Stepwise changes to a minibinder against CutA

The starting design is a 75-residue minibinder with three helices. Its target is the divalent-cation tolerance protein CutA from Gammaproteobacteria. Every structure here is computed, and every verdict on binding comes from a prediction rather than a measurement.

Target sequence: MTDAILVLCTCPDEASADLICEQLLDRRLAACINQLPGLTSVYRWQGKTERAREIQLIIKSRQPLFAELERCILAHHPYQVPEILAIPASQGHQAYLDWLTQETS

Starting design: GNNLAGLGPHGRPRTRAAERRDLRRRIRLTKALIREVKHAWRTGKTPHPRAKYPPEFLEAAQAHLRSLERQLRAV

Co-folded model of the target and the binder:
Amino acid sequence: MTDAILVLCTCPDEASADLICEQLLDRRLAACINQLPGLTSVYRWQGKTERAREIQLIIKSRQPLFAELERCILAHHPYQVPEILAIPASQGHQAYLDWLTQETS
Amino acid sequence: GNNLAGLGPHGRPRTRAAERRDLRRRIRLTKALIREVKHAWRTGKTPHPRAKYPPEFLEAAQAHLRSLERQLRAV
């Protein structure tokens, strides 16, 4: 059983994503973050269907850090209601999990 | 805490030239974001319907720019 989580968070542009990534890594709230460009998000917002190009962050962290990680994202995110969703890792390669714990301790 | 040390799970670090190119690109993009935020304040228009750009966000973006500039000087 691991306490590793993947946290999904979308950003409107590369500079915002970069800013958030730096804050999370500097505070050791994440060990690694994938930034996936080329995303088109389709969503409802204020009664309308919107389409936007976004960047998907996949944030590698640990469950005990989620509250602080969420606060950090909220403090540095340009959206009123940002996507911040945690998915627990059911299992993982142990050496990678050990590294993740080391970098977030 | 990232994988630039070459013995972590993500391979070996970038060359100095590649790192400088990456930092220059990120600086350019961050400057553009700062201009975007200031423009949004003047006009009430944003490129993303959910963006709010409070004063705290501008301060964070400016601090990030300074951090990237320091990193570039250290390469």

The binder's second and third helices lie against the target helix that carries E14, A15, D18, L19 and E22. The loop between them, including H48 through Y53, reaches target strand residues Y43, W45 and E54 and the target loop from P78 to Q80. The first helix touches target Y96 and W99. Below, residues belong to the binder unless marked as the target's.

Step 1. R25E/A51E/H64W. R25 forms a salt bridge with target E14, A51 grazes target P78 and Y79, and H64 hydrogen-bonds to target D18 and E22. Predicted binding is sharply reduced, and the changes are dropped. The model cannot place this variant reliably, so its contacts are unknown. Putting a glutamate opposite target E14 plausibly turns attraction into repulsion.

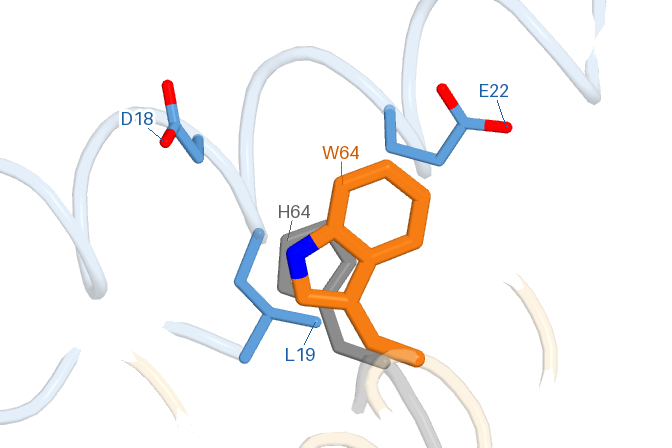
H64W beside target D18, L19 and E22, with the old side chain in gray, the new one in orange and target residues in blue. The close-ups each come from a single predicted structure, whose polar contacts are dashed; the text goes by what most predictions agree on, which may be fewer bonds.

Step 2. L33R/H48V/A51P. L33 rests on target A15, H48 hydrogen-bonds to target E54 and Y79, and A51 lies at the edge of contact. The modelled interaction gets much weaker, so the starting design stays. No dependable pose emerges. Valine cannot make the histidine's side-chain hydrogen bonds, but either of the other changes could matter as much.

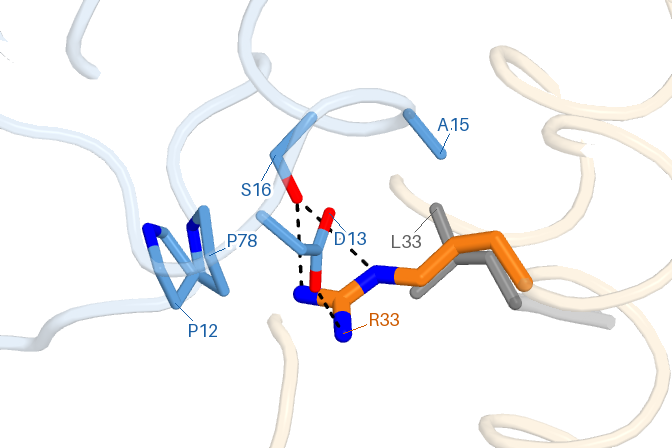
L33R with target P12, D13, A15, S16 and P78.

Step 3. N3Q/F57M/L68E. N3 has no lasting contact, F57 lies against target H76, H77 and P78, and L68 brushes target D18. This combination is predicted to impair binding and is set aside. Its position on the target is uncertain. Losing a flat ring and adding negative charge near an aspartate are both possible costs.

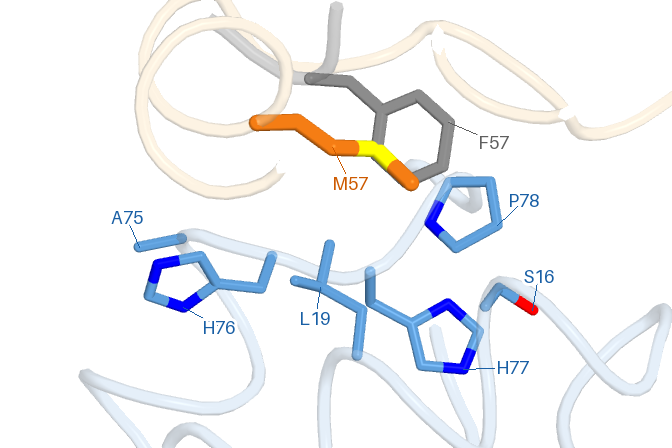
F57M with target L19, H76, H77 and P78.

Step 4. G1N/H48Y/F57W. G1 makes no steady contact, while H48 sits among target P12, A52 and Y79, and F57 covers target H76 to P78. The variant is expected to be a weaker binder and is not kept. Its pose is also unresolved. The larger rings may not fit, though no contacts are available to confirm this.

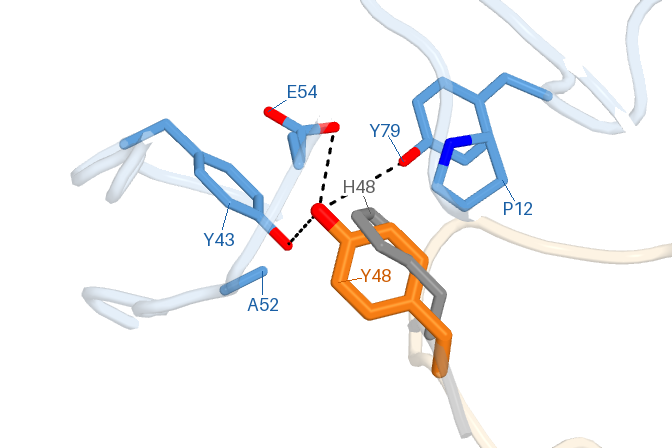
H48Y with target P12, Y43, A52, E54 and Y79.

Step 5. R26K/L33Q/A61H. R26 pairs with target D18, L33 touches target A15, and A61 just reaches target L19. Predicted binding is greatly reduced, leaving the starting design in place. With no trustworthy pose, one can only suspect that polar side chains suit the nonpolar target A15 and L19 poorly.

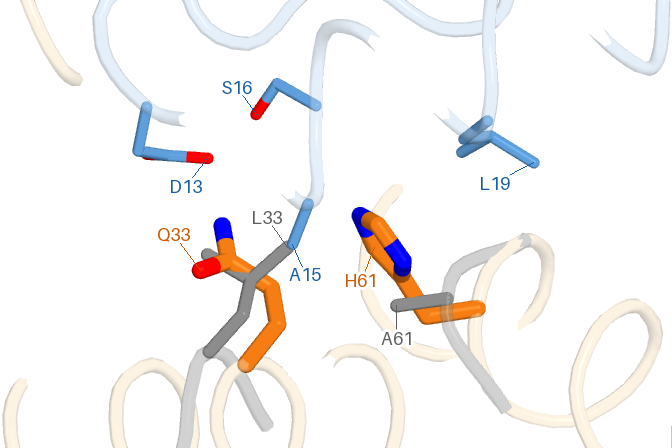
L33Q and A61H with target D13, A15, S16 and L19.

Step 6. H48F/R50F/K52G. H48 and R50 both make polar contacts with target E54, and R50 also lies against target Y43, W45 and Y79. K52 makes a backbone hydrogen bond to target P78. The modelled interaction gets weaker, and the changes are discarded. The model settles on no clear arrangement. Phenylalanines offer target E54 no polar partner, and glycine may loosen the loop.

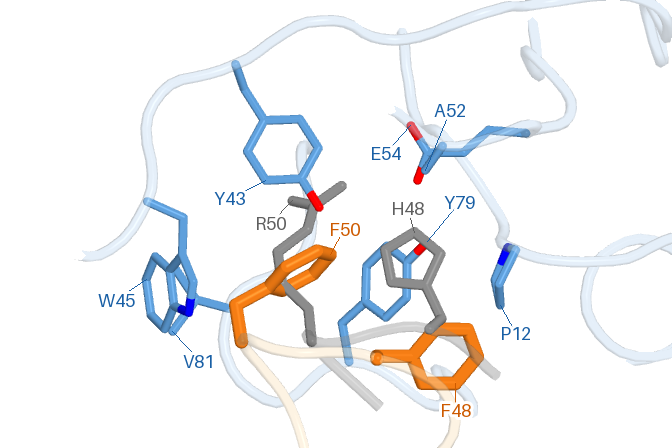
R50F and H48F with target Y43, W45, E54 and Y79.

Step 7. L4A/G6S/A51I. Neither L4 nor G6 holds a contact, and A51 only skims target P78 and Y79. Predicted binding is improved, and this becomes the best design so far. I51 now packs against target Y79, while A4 and S6 make no steady contact. The loop also resettles: H48 trades target P12 for target W45 and E50, R50 gains a hydrogen bond to target Y43, and P49 loses its contacts. Better nonpolar packing at position 51 is the likeliest cause, although it is not tested alone.

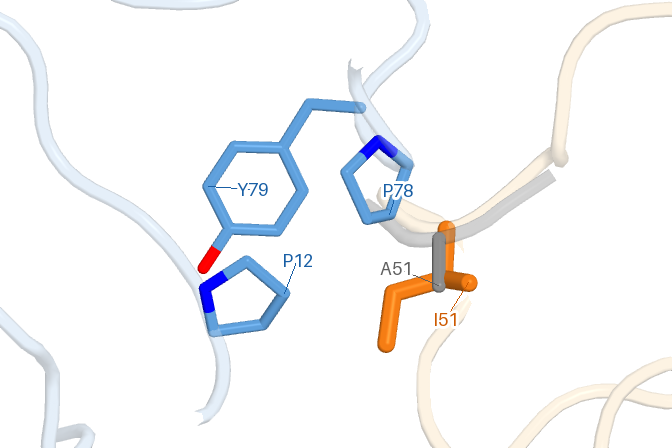
A51I with target P12, P78 and Y79.

Step 8. L29V/Y53V/S67L. L29 lies on target E14, Y53 holds target P78 through packing and a backbone hydrogen bond, and S67 hydrogen-bonds to target E22. The result is expected to be a far weaker binder, so the step 7 design stands. No reliable pose is found. The valines may be too short to keep the packing, and leucine cannot replace the serine hydroxyl.

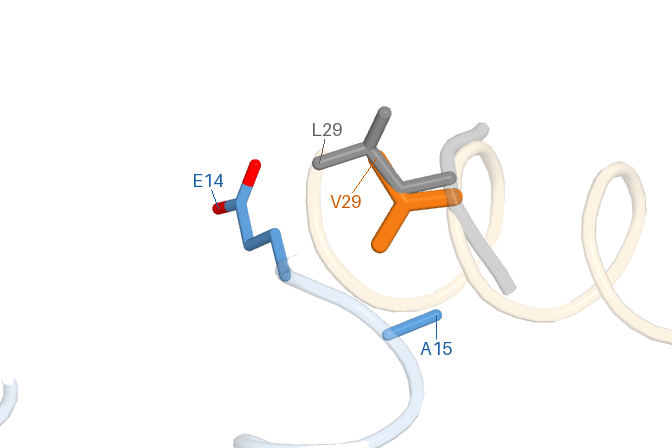
L29V with target E14 and A15.

Step 9. H10M/H48N/A61L. H10 touches target W99, H48 contacts target W45 and E50, and A61 makes only glancing contact with target L19. Together these are predicted to improve binding, and all are carried forward. N48 hydrogen-bonds to target Y43 and Y79, L61 packs on target L19, and M10 loses contact. I51 also reaches target P12, and L33 reaches target D13. A compact amide seems to suit the tyrosine hydroxyls, and leucine against leucine adds nonpolar burial. Either or both could account for the gain.

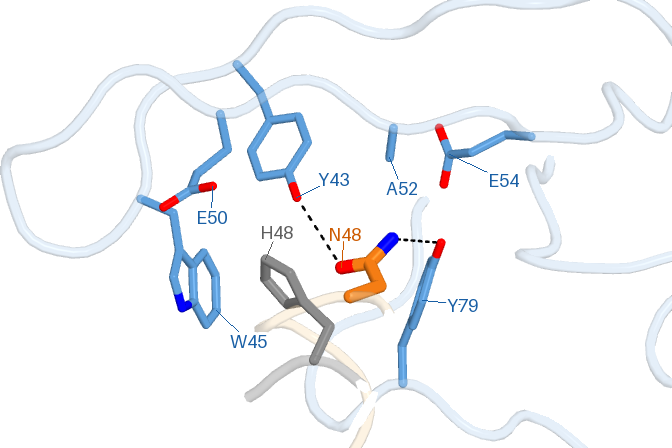
H48N with target Y43, W45, E50 and Y79.

Step 10. R25Y/L29Y/R50W. R25 and L29 both engage target E14. R50 lies among target Y43, W45 and Y79 and forms a salt bridge with target E54. The modelled interaction gets far weaker, and the step 9 design is retained. Y29 packs on target E14 and A15, and W50 keeps the aromatic contacts. Both salt bridges are gone, however, as are the hydrogen bonds from N48. Ring packing apparently does not make up for these polar contacts.

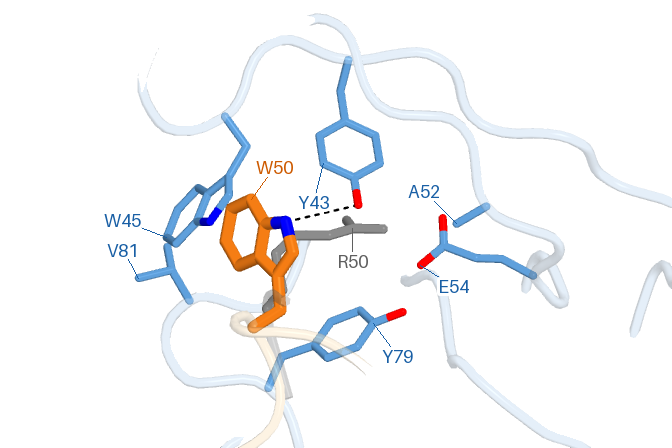
R50W with target Y43, W45, E54 and Y79.

Step 11. P49S/R50K/I51P. P49 rests on target W45 and E50, R50 links the target's aromatic cluster with its E54, and I51 packs on target P12 and Y79. Predicted binding is heavily reduced, and nothing is carried forward. The loop largely lets go: S49 and K50 hold no steady contact, P51 scarcely meets target Y79, and N48 and K52 lose hydrogen bonds. Lysine lacks arginine's flat guanidinium group, but moving a proline may also distort the loop.

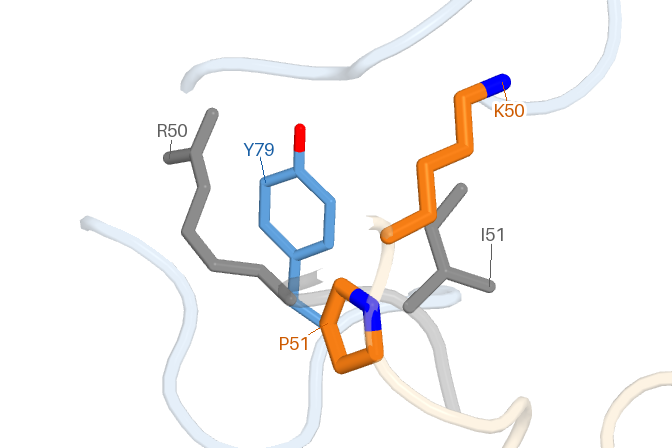
R50K and I51P near target Y79, with the old binder superimposed on the new pose.

Step 12. G1A/R25F/L33N. G1 is free of steady contacts, R25 pairs with target E14, and L33 packs on target D13 and A15. The set is predicted to impair binding severely and is dropped. F25 hardly reaches target E14, and N33 keeps only target A15. Farther off, L61 leaves target L19 and R50 loses its backbone bond to target Q80. A weaker hold by the second helix may let the whole binder shift.

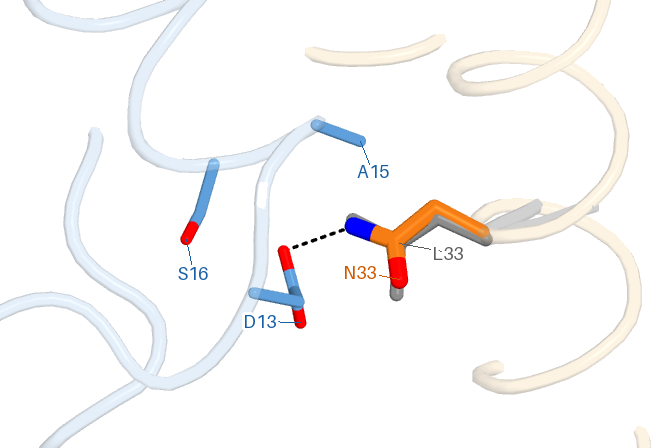
L33N with target D13, A15 and S16.

Step 13. P9V/H39R/Q71R. P9 now only brushes target W99, H39 has no regular partner, and Q71 hydrogen-bonds to target E22. This variant is expected to be a stronger binder and becomes the best design so far. R71 forms a salt bridge with target E22, and R26 gains one too, while H64 gives up its hydrogen bond to that residue. V9 and R39 make no steady contact. Charge pairing with the acidic target helix probably explains the gain, though Q71R is not isolated.

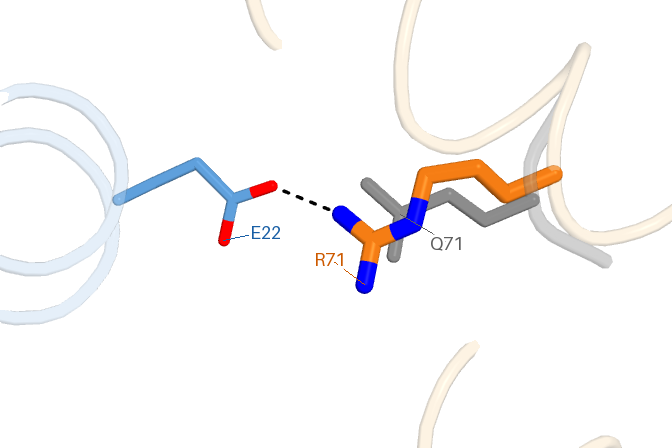
Q71R with target E22.

Step 14. A4L/I51P/K52V. A4 grazes target W99, I51 packs on target P12 and Y79, and K52 contacts target P78 and Q80. The modelled interaction gets much weaker, so the step 13 design stays. V52 preserves the lysine's contacts, and L4 skims target A95. P51 loses target P12, and N48 loses its hydrogen bond to target Y79. These modest losses do not fully explain so large a drop, but proline may strain the loop, as also suspected in step 11.

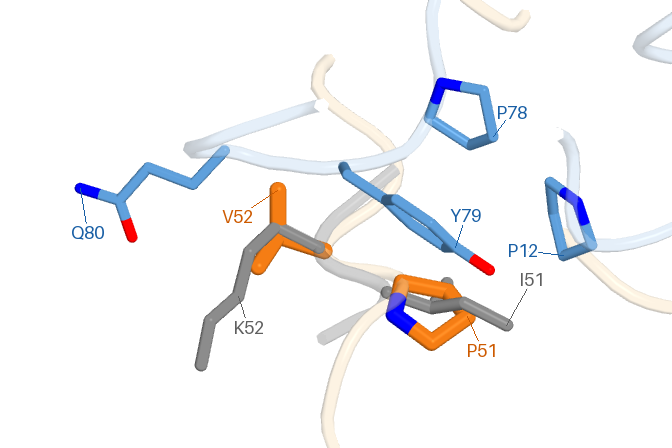
I51P and K52V with target P12, P78, Y79 and Q80.

Step 15. R26K/K52Q/A60G. R26 bridges target D18 and E22, K52 lies against target Q80, and A60 packs on target L19. Predicted binding is reduced, and the changes are not adopted. Q52 adds a hydrogen bond to target Q80, but K26 pairs only with target D18, and G60 barely reaches target L19. The lost salt bridge and glycine's poor helix propensity may outweigh the new bond.

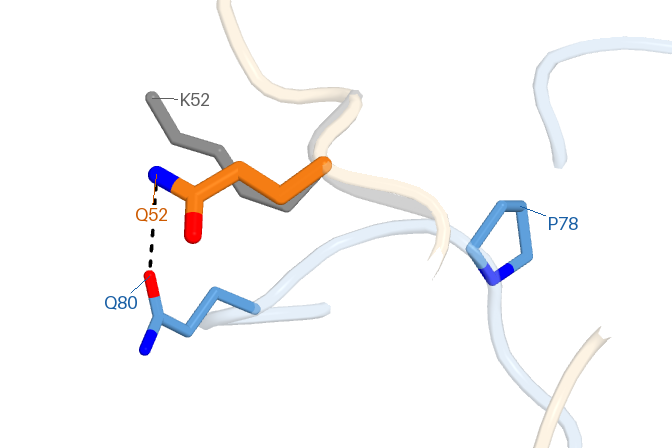
K52Q with target P78 and Q80.

Step 16. L7S/I51L/P54M. L7 packs on target W99, I51 on target P12 and Y79, and P54 on target P78. Predicted binding is essentially unchanged, and the step 13 design remains in use. L51 keeps the isoleucine's partners and adds target P78, whereas S7 and M54 lose contact. Leucine looks acceptable at position 51. The contacts at positions 7 and 54 may matter little, or their loss may be offset.

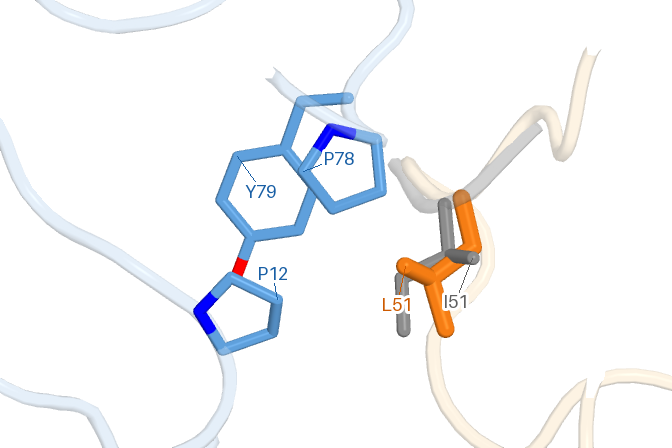
I51L with target P12, P78 and Y79.

Step 17. A4I/L7I/A60E. A4 lightly touches target W99, L7 rests against it, and A60 meets target L19. A weaker binder is expected, so these changes are left behind. I4 takes over target W99 from position 7, and E60 touches target H76 instead of L19. I51 loses target P12, and F57 loses target H77. Since step 16 tolerated losing the contact at position 7, a charged glutamate beside the nonpolar target L19 is the likelier problem.

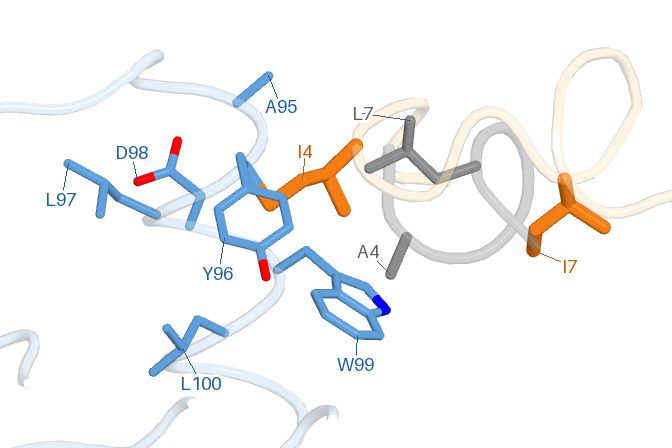
A4I and L7I near target A95, Y96 and W99, with the old binder superimposed on the new pose.

Step 18. R50A/F57M/H64W. R50 contacts the target's aromatic cluster and its E54. F57 spans target L19 and H76 to P78, and H64 hydrogen-bonds to target D18. The changes are predicted to impair binding greatly and are dropped. A50 makes only a backbone bond to target Q80, M57 loses both target histidines, and W64 loses target D18. R26 also parts from target E22. Several anchors weaken at once, so their shares cannot be separated.

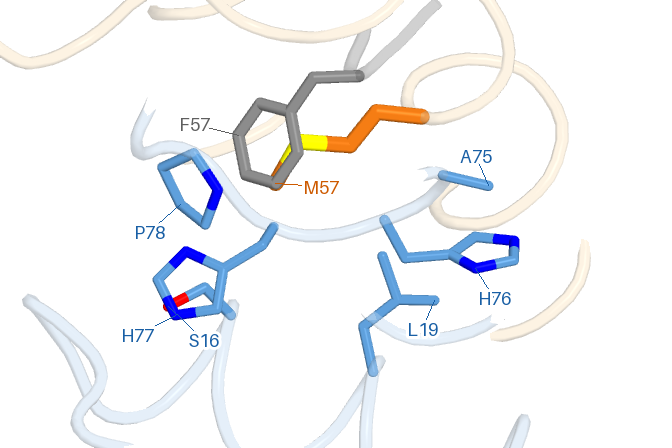
F57M with target L19, H76, H77 and P78.

The best design overall is the one from step 13, combining L4A/G6S/A51I, H10M/H48N/A61L and P9V/H39R/Q71R. It is expected to be a much stronger binder than the starting design, and its modelled interface is confident.

Final design: GNNAASLGVMGRPRTRAAERRDLRRRIRLTKALIREVKRAWRTGKTPNPRIKYPPEFLEALQAHLRSLERRLRAV

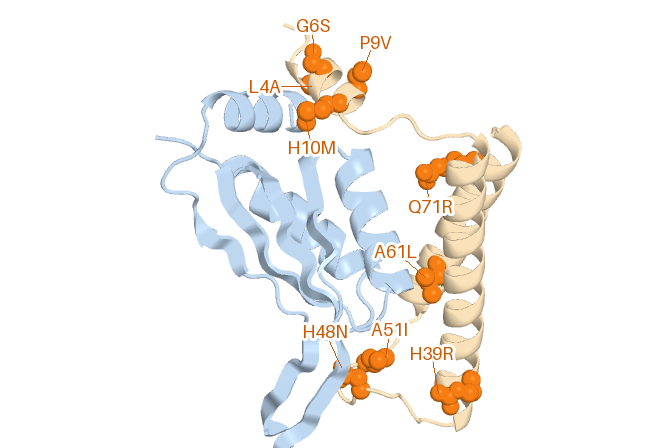
The whole final complex, with the target in pale blue, the binder in pale orange and side chains that differ from the start as orange spheres.

The predictions favor a binder that meets the acidic target helix with arginines: R25 for target E14, R26 for target D18 and E22, and R71 for target E22. H64 adds a hydrogen bond to target D18. Between these polar contacts they favor nonpolar packing, with L29 and L33 around target E14 and A15, and F57, A60 and L61 around target L19. The ring of F57 also covers target H76 to P78.

In the loop, the predictions favor R50 lying against target Y43, W45 and Y79 while pairing with target E54. Beside it they prefer a small polar N48 for the tyrosine hydroxyls, and isoleucine or leucine at position 51 for target P12 and Y79. The backbone at positions 52 and 53 hydrogen-bonds to target P78. The first helix appears to contribute little.

The predictions argue against replacing the interface arginines, even with lysine at positions 26 and 50. They also disfavor proline at 51, polar residues at 33, glycine or glutamate at 60, methionine at 57, and tryptophan at 57 or 64. Every change was tested alongside others, so these preferences are inferred from combinations.